Mutating a nanobody against a Devosia metal-sulfur cluster assembly factor

The target was a metal-sulfur cluster assembly factor from Devosia: MTFEPSIAPSLQPSLARVLDPEIGINIVDLGLVYLAQERDRHIDVQMTLTSRACPMGRLVIEEVRDQVASDFPAAVTVNIELVWDPPWNPDFINDAGRRALGRQPKGNS

The starting nanobody, numbered sequentially along its chain, was: QVQLQESGGGLVQAGGSLRLSCAVSGIEFSKNYMYWYRQAPGKQRELVAIITLGGRSIYADSAKGRFTISRDNTKNTVYLQMDNLKPEDTAVYYCNAKIALEEYWGQGTQVTVSS

Here is the predicted structure of the unmutated complex.
């Protein structure tokens, strides 16, 4: 399975400071961010959680908003959309996330 | 080697205050969330507070409005200021870090609130 998120390089550092509070790995490396872009000072982030039952989902979303707003004070809007399709899968974890967990990097497939 | 060491517990009368500290070494403190938990006699360990990298704090309902979590990244230390203490707050308090599914715990510090 190939997971190819679309994250603007300018937004990646802000998003990487947001951790999943149960796993302790940032949401970019966990593959929870599907889309992050800025257009005309409007920032749009589409992200998910490891499951719909995640009890700390509000904390994650609010921290995303805080980190992005802090780094982009000129933004007109910061829209964080929680999406469930595709449902998150551990295969979405990138190589850095796998190294942090002590897992083998994802191979070519 | 990861070490989390709590201090600041003790005996206090109801309505009093205590400030707990947890000194952390062996991890990149400024890159990890920090947690306070507590365990009262005969009860399961429960979350008290979380502090994020951006300084956002989340509290258990029993702690809201009375407890304040904070961090000092220059001292690698997380704090729990506890005000208006009640006998129900009597517990061993633990600091905690969660890193890539590994959990690290301090030894705990006893807080005893007398009526």
């Amino acid at each position: 399975m190939t997971f190819e998120p679309s994250i603007a390089p300018s937004l990646q550092p802000s998003l990487a400071r947001v951790l999943d509070p149960e796993i302790g790995i940032n949401i970019v490396d966990l593959g929870l961010v599907y889309l992050a872009q800025e257009r005309d000072r409007h920032i749009d982030v589409q992200m998910t959680l490891t499951s719909r039952a995640c009890p700390m989902g509000r904390l994650v979303i609010e921290e995303v908003r805080d980190q992005v707003a802090s780094d982009f004070p000129a933004a007109v809007t910061v829209n964080i959309e929680l999406v469930w399709d595709p449902p998150w899968n551990p295969d979405f974890i990138n190589d850095a996330g796998r190294r942090a967990l002590g897992r083998q990097p994802k191979g070519n497939s | 080697q990861v070490q989390l060491q709590e201090s600041g517990g003790g005996l206090v009368q109801a309505g009093g205050s205590l400030r707990l500290s947890c000194a952390v070494s062996g991890i990149e403190f400024s890159k990890n969330y920090m947690y306070w938990y507590r365990q009262a006699p005969g009860k399961q360990r429960e979350l008290v507070a979380i502090i994020t990298l951006g300084g956002r704090s989340i509290y258990a309902d029993s702690a809201k409005g009375r407890f304040t979590i904070s961090r000092d990244n220059t001292k690698n230390t997380v704090y729990l200021q506890m005000d208006n203490l009640k006998p129900e707050d009597t517990a061993v308090y633990y600091c905690n870090a969660k890193i890539a599914l590994e959990e690290y715990w301090g030894q705990g510090t006893q807080v005893t609130v007398s009526s």

All structures and effects on binding described here were computed, not measured.

The first trial, Y33->A/Y35->S/I50->G, was predicted to diminish binding greatly. In the starting binder's CDR1, Y33 lay against target L19 and P21 and hydrogen-bonded to the L19 backbone, while Y35 bonded to the P21 backbone. I50 in CDR2 rested on target M56. The variant could not be placed reliably, probably because three small residues left too little to grip this surface.

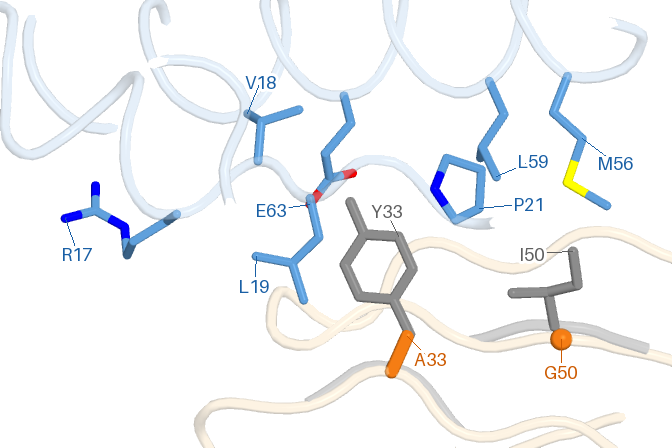
Y33->A/I50->G overlaid on the earlier pose near target L19, P21 and M56, with old side chains gray, new ones orange and target residues blue. Here and below, any dashes link polar atoms that lie close in one sampled model; a bond that most other predictions lack is treated as absent in the text.

In the second trial, A100->Q in CDR3 sharply diminished predicted binding. The alanine had made a backbone-to-backbone hydrogen bond with target I23 and nestled against target I25, A100 and L101. Glutamine exchanged all of that for a hydrogen bond to target R103. With the rest of CDR3 unchanged, the longer side chain apparently kept the loop from seating closely.

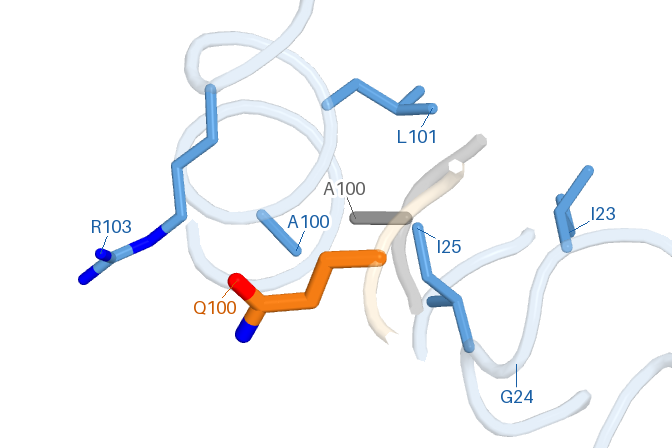
Binder A100->Q among target I23, I25, A100, L101 and R103.

The third trial made the neighboring mutation I99->R and was predicted to diminish binding severely. Isoleucine had only grazed target I23 and G24, and arginine likewise grazed target I23 and Q104, while binder R56 gained a salt bridge to target E63. These contacts did not explain the loss.

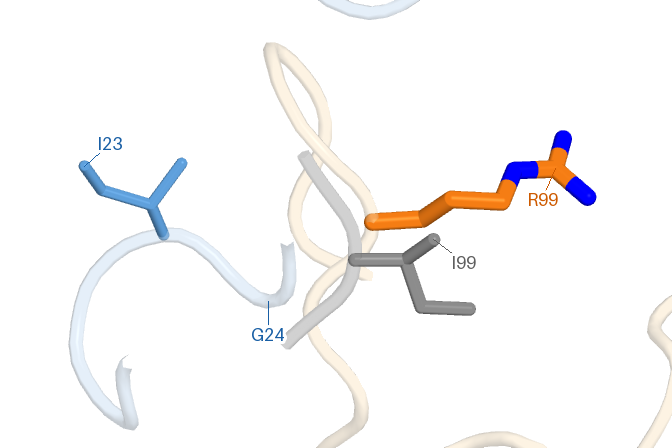
I99->R beside target I23 and G24.

With Y35->W/L53->K/I58->L, the fourth trial, predicted binding was again much diminished. The mutations removed the tyrosine that bonded to target P21 and altered CDR2 residues lying against target R17 and L59. No dependable pose emerged. A lysine near target R17 might have been repelled, and tryptophan might have been too bulky, but the effects could not be separated.

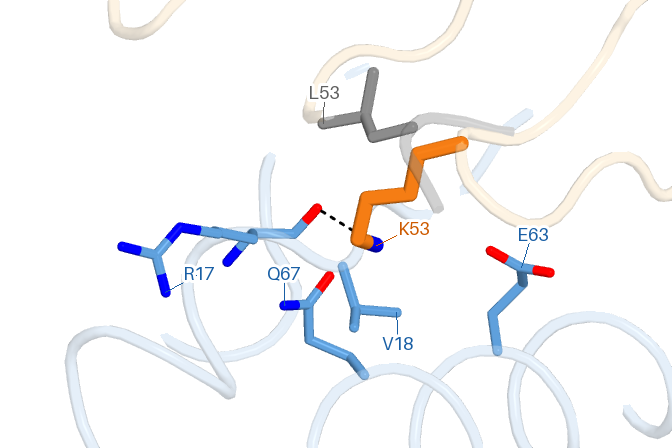
L53->K near target R17, V18, E63 and Q67.

The fifth trial, Y33->Q/G54->N/I58->V, was also predicted to diminish binding greatly. It took away the ring covering target L19 and P21, shortened the side chain on target L59, and replaced a glycine whose backbone bonded to target E63. The variant's placement was too uncertain to read new contacts, though losing the aromatic surface was one plausible cause.

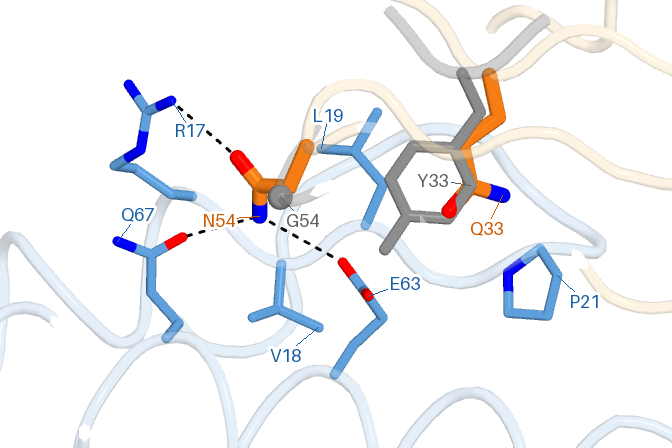
Y33->Q/G54->N with target L19, P21, E63 and Q67.

Y33->V/K98->N/A100->Y, in the sixth trial, diminished modelled binding by a wide margin. The original residues all lined one target loop, with binder Y33 at L19 and P21, binder K98 along E22, and binder A100 at I23 and I25. No convincing complex formed, perhaps because the hold on that loop was disturbed at several points at once.

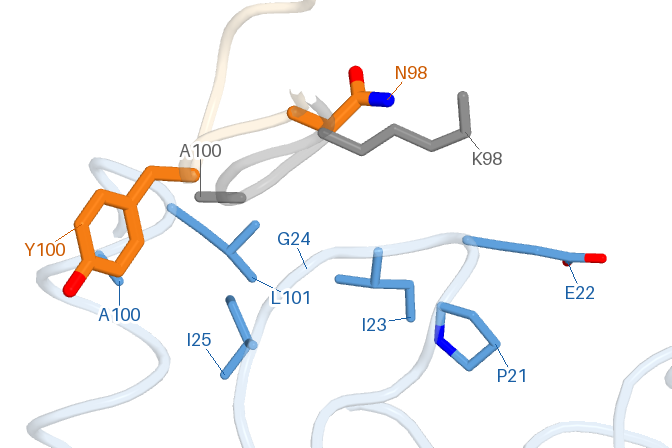
K98->N/A100->Y overlaid on the earlier pose, along target P21 through I25.

The seventh trial combined Y35->G/T52->N, and predicted binding was heavily diminished. Binder T52 had touched target L59 and E63 and hydrogen-bonded to the latter, a job suited to a side chain with both a methyl and a hydroxyl. Asparagine has a different shape, and glycine could not supply the tyrosine's bond to target P21. Without a trustworthy pose, neither mutation could be singled out.

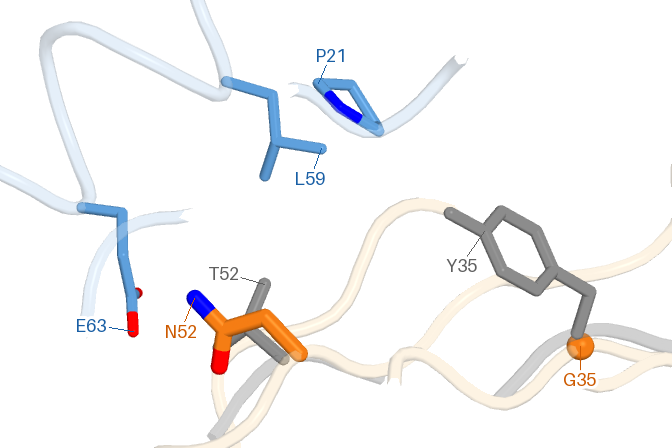
Y35->G/T52->N superimposed on the earlier pose, with target P21, L59 and E63.

In the eighth trial, K31->F/Y35->L/K98->I was predicted to diminish binding drastically. Binder K31 had merely brushed target L19, whereas Y35 and K98 had engaged target P21 and E22. The binding mode became uncertain. Purely hydrophobic replacements may have been a poor match for a loop presenting backbone polar groups and acidic side chains.

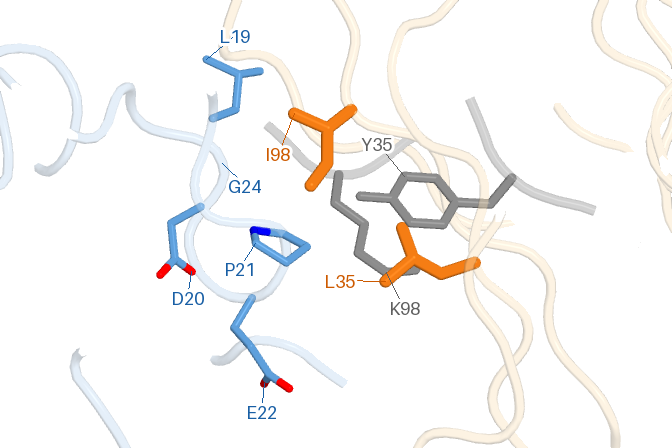
Y35->L/K98->I facing target D20, P21 and E22.

The ninth trial, Y35->F/L53->G, strongly diminished predicted binding, leaving the starting design as the current lead. Phenylalanine, lacking the hydroxyl, lost the hydrogen bond to target P21 and only skimmed P21 and M56. Glycine gave up the contact with target R17, and farther away binder A100 lost its packing against target A100. The result suggested a role for the tyrosine hydroxyl, although the missing leucine could have mattered as much.

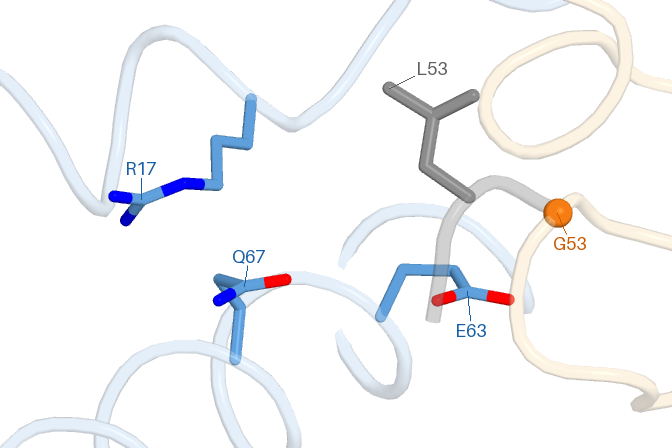
L53->G beside target R17, E63 and Q67.

The tenth trial, I58->D in CDR2, was predicted to boost binding, and the variant became the current lead. Isoleucine had leaned on target L59. Aspartate hardly reached it, but binder I50 now packed against that leucine. A short polar residue at this edge may have let the hydrophobic contact shift to a better-placed partner.

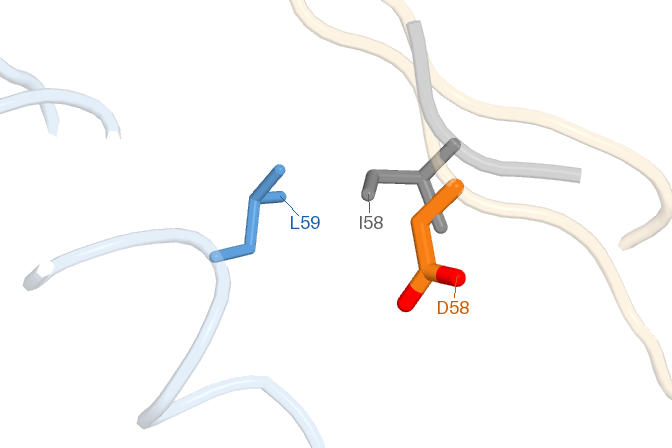
I58->D next to target L59.

In the eleventh trial, G54->T/A100->Q/L101->G boosted predicted binding and was carried forward along with D58. T54 kept the backbone bond to target E63, added hydrogen bonds to E63 and D66, and lay against both of them and Q67. A small hydroxyl-bearing residue seemed well suited to this acidic helix. Nearby, the binder's L53 backbone gained a bond to target E63, binder I50 reached target P21, and binder R56 traded its contact with target L59 for a salt bridge to E62.

In CDR3, Q100 retained the current lead's backbone bond to target G24 and its contact with target A100, but lost those with target I23, I25 and L101. G101 kept the backbone bond to target I23 while giving up the leucine's packing. The glutamine that had been costly alone was thus tolerated in this company, possibly because an adjacent glycine gave the loop room to adjust.

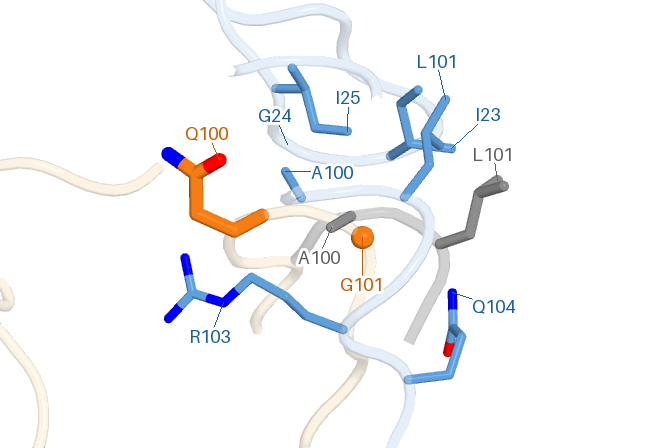
Binder A100->Q/L101->G against target I23, G24, I25, A100 and L101.

The twelfth trial, T52->L/L53->I, left predicted binding essentially unchanged and was not kept. L52 still met target L59 and E63 but made no hydrogen bond. I53 held the backbone bond to target E63 while losing contact with R17, and binder I50 slipped off target P21. The hydroxyl at position 52 therefore looked dispensable here, perhaps offset by leucine's larger nonpolar surface.

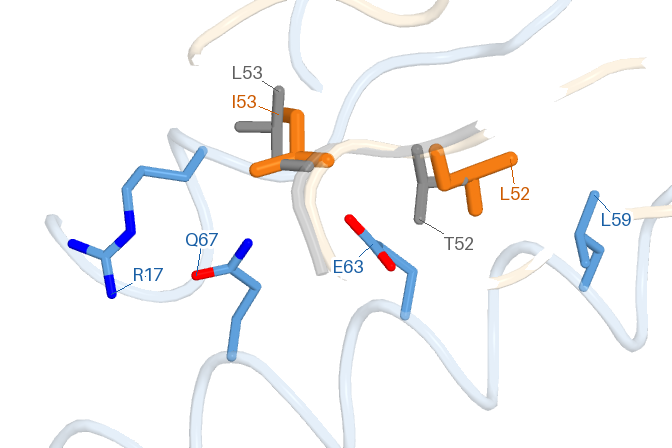
T52->L/L53->I with target R17, L59, E63 and Q67.

Y35->G/R56->K, the thirteenth trial, was predicted to diminish binding. Glycine lost both the hydrogen bond and the packing at target P21. Lysine kept the salt bridge to target D66 but not the one to E62, and binder I50 came away from target L59. Target R58 picked up a backbone hydrogen bond from binder S57 and a salt bridge from binder D58, which apparently did not compensate. The current lead stood.

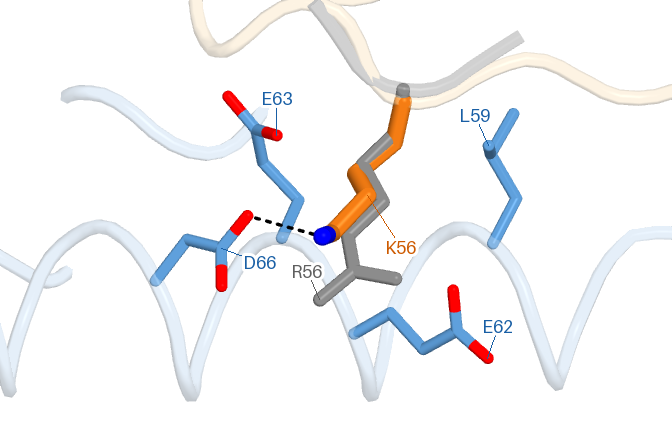
R56->K near target L59, E62, E63 and D66.

In the fourteenth trial, Y33->L/T52->A/E102->G greatly diminished computed binding. Binder E102 had made no lasting contact, T52 had bonded to target E63, and Y33 had held target L19 and P21. The variant had no reliable pose. Since position 52 had already accepted a residue without a hydroxyl, suspicion fell on the lost tyrosine, though alanine would also have offered less packing.

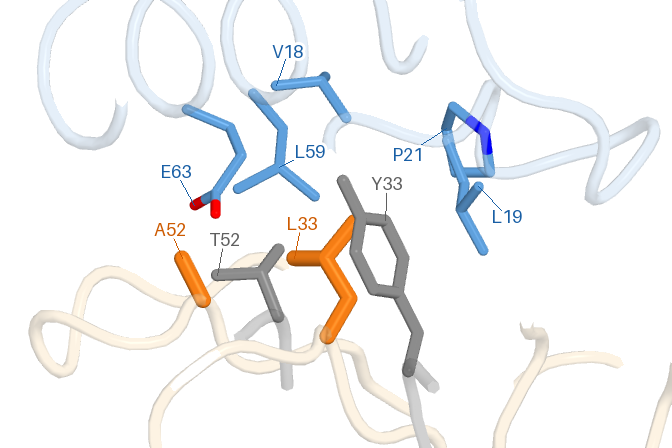
Y33->L/T52->A with target L19, P21, L59 and E63.

The fifteenth trial, the reversion G101->L, was predicted to diminish binding, so glycine stayed. Leucine kept the backbone bond to target I23 and again packed against target I23 and L101, while binder Q100 gained a backbone bond to target I23 and contact with I25. The richer contacts did not account for the poorer outcome. This single mutation did show that glycine was preferred in the current lead, conceivably because it eased strain beside Q100.

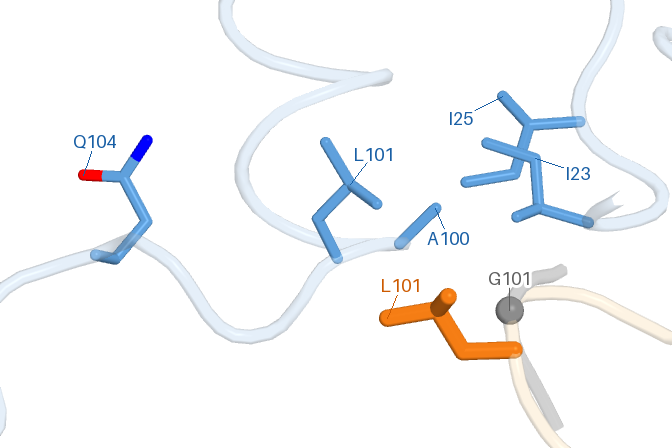
Binder G101->L among target I23, I25, A100, L101 and Q104.

With R56->N/S57->T, the sixteenth trial, came a predicted boost in binding, and the variant became the current lead. Arginine had formed salt bridges with target E62 and D66. Asparagine stayed against E62 and instead hydrogen-bonded to target E63 and D66, while position 57 only brushed target L59 before and after. A compact amide may have fitted the helix at less cost than a long, flexible arginine, but a contribution from threonine could not be excluded.

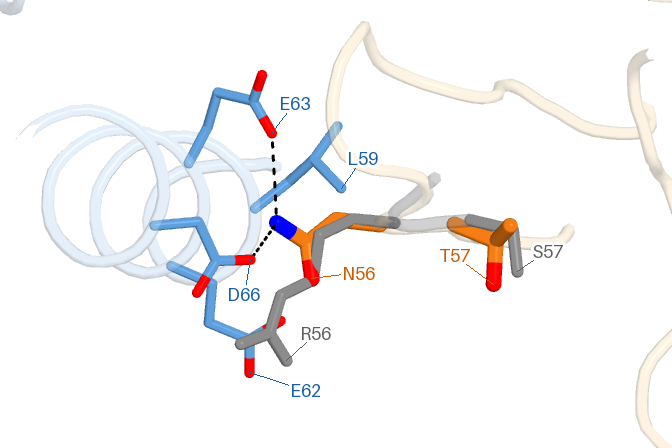
R56->N/S57->T along target L59, E62, E63 and D66.

The seventeenth trial, D58->Q, made no appreciable difference to predicted binding, and aspartate was retained. It had only lightly touched target P55, M56 and L59, whereas glutamine bonded to the P55 backbone and rested on M56. That the two fared alike suggested that a negative charge was not required at this position.

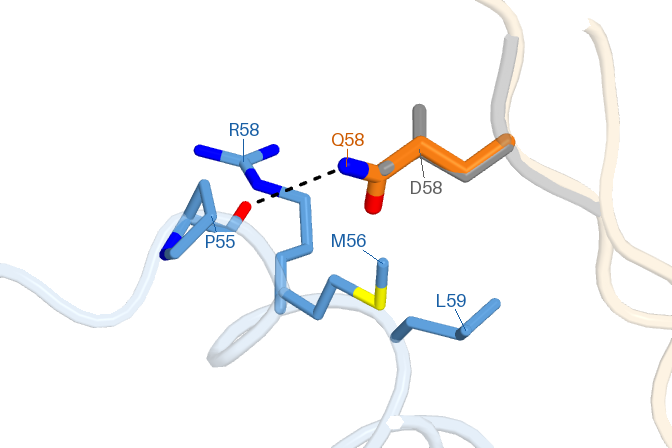
Binder D58->Q near target P55, M56, R58 and L59.

The best design overall came from the sixteenth trial, carried G54->T/R56->N/S57->T/I58->D/A100->Q/L101->G, and was predicted to bind far better than the start, with a confidently modelled interface: QVQLQESGGGLVQAGGSLRLSCAVSGIEFSKNYMYWYRQAPGKQRELVAIITLTGNTDYADSAKGRFTISRDNTKNTVYLQMDNLKPEDTAVYYCNAKIQGEEYWGQGTQVTVSS

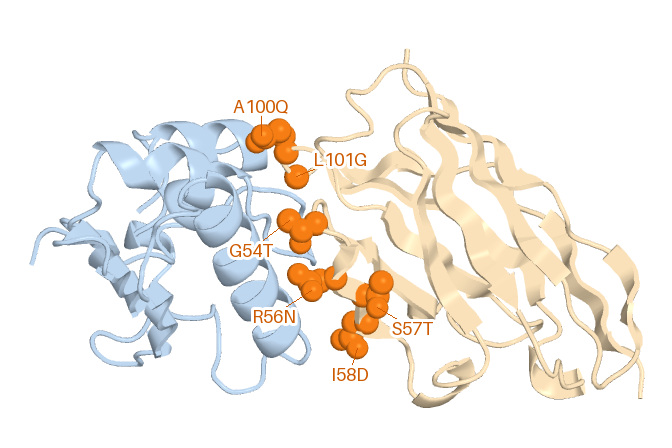
The final complex, with the target pale blue, the binder pale orange and side chains that differ from the start as orange spheres.

Taken together, the predictions favored a binder that held both the target's L19 to I25 loop and its L59 to Q67 helix. On the loop, that meant tyrosines at binder positions 33 and 35, offering rings for packing and hydroxyls for the target backbone, with K98 along target E22 and the main chain of positions 100 and 101 bonded to target G24 and I23. Beside binder Q100, glycine was preferred to leucine. Hydrophobic I50 spanned target P21, M56 and L59, joined at M56 by framework L47.

Against the helix's acidic E62, E63 and D66, the predictions favored compact hydrogen-bonding residues, binder T54 and N56, although each arrived with other mutations. Positions 52 and 53 accepted either threonine and leucine or leucine and isoleucine, and position 58 did best with polar aspartate or glutamine. The predictions argued against arginine at 99, glutamine at 100 in the otherwise unchanged starting design, and replacing either tyrosine, which always went with a loss but was never tested alone. Extra contacts were not in themselves enough to boost predicted binding.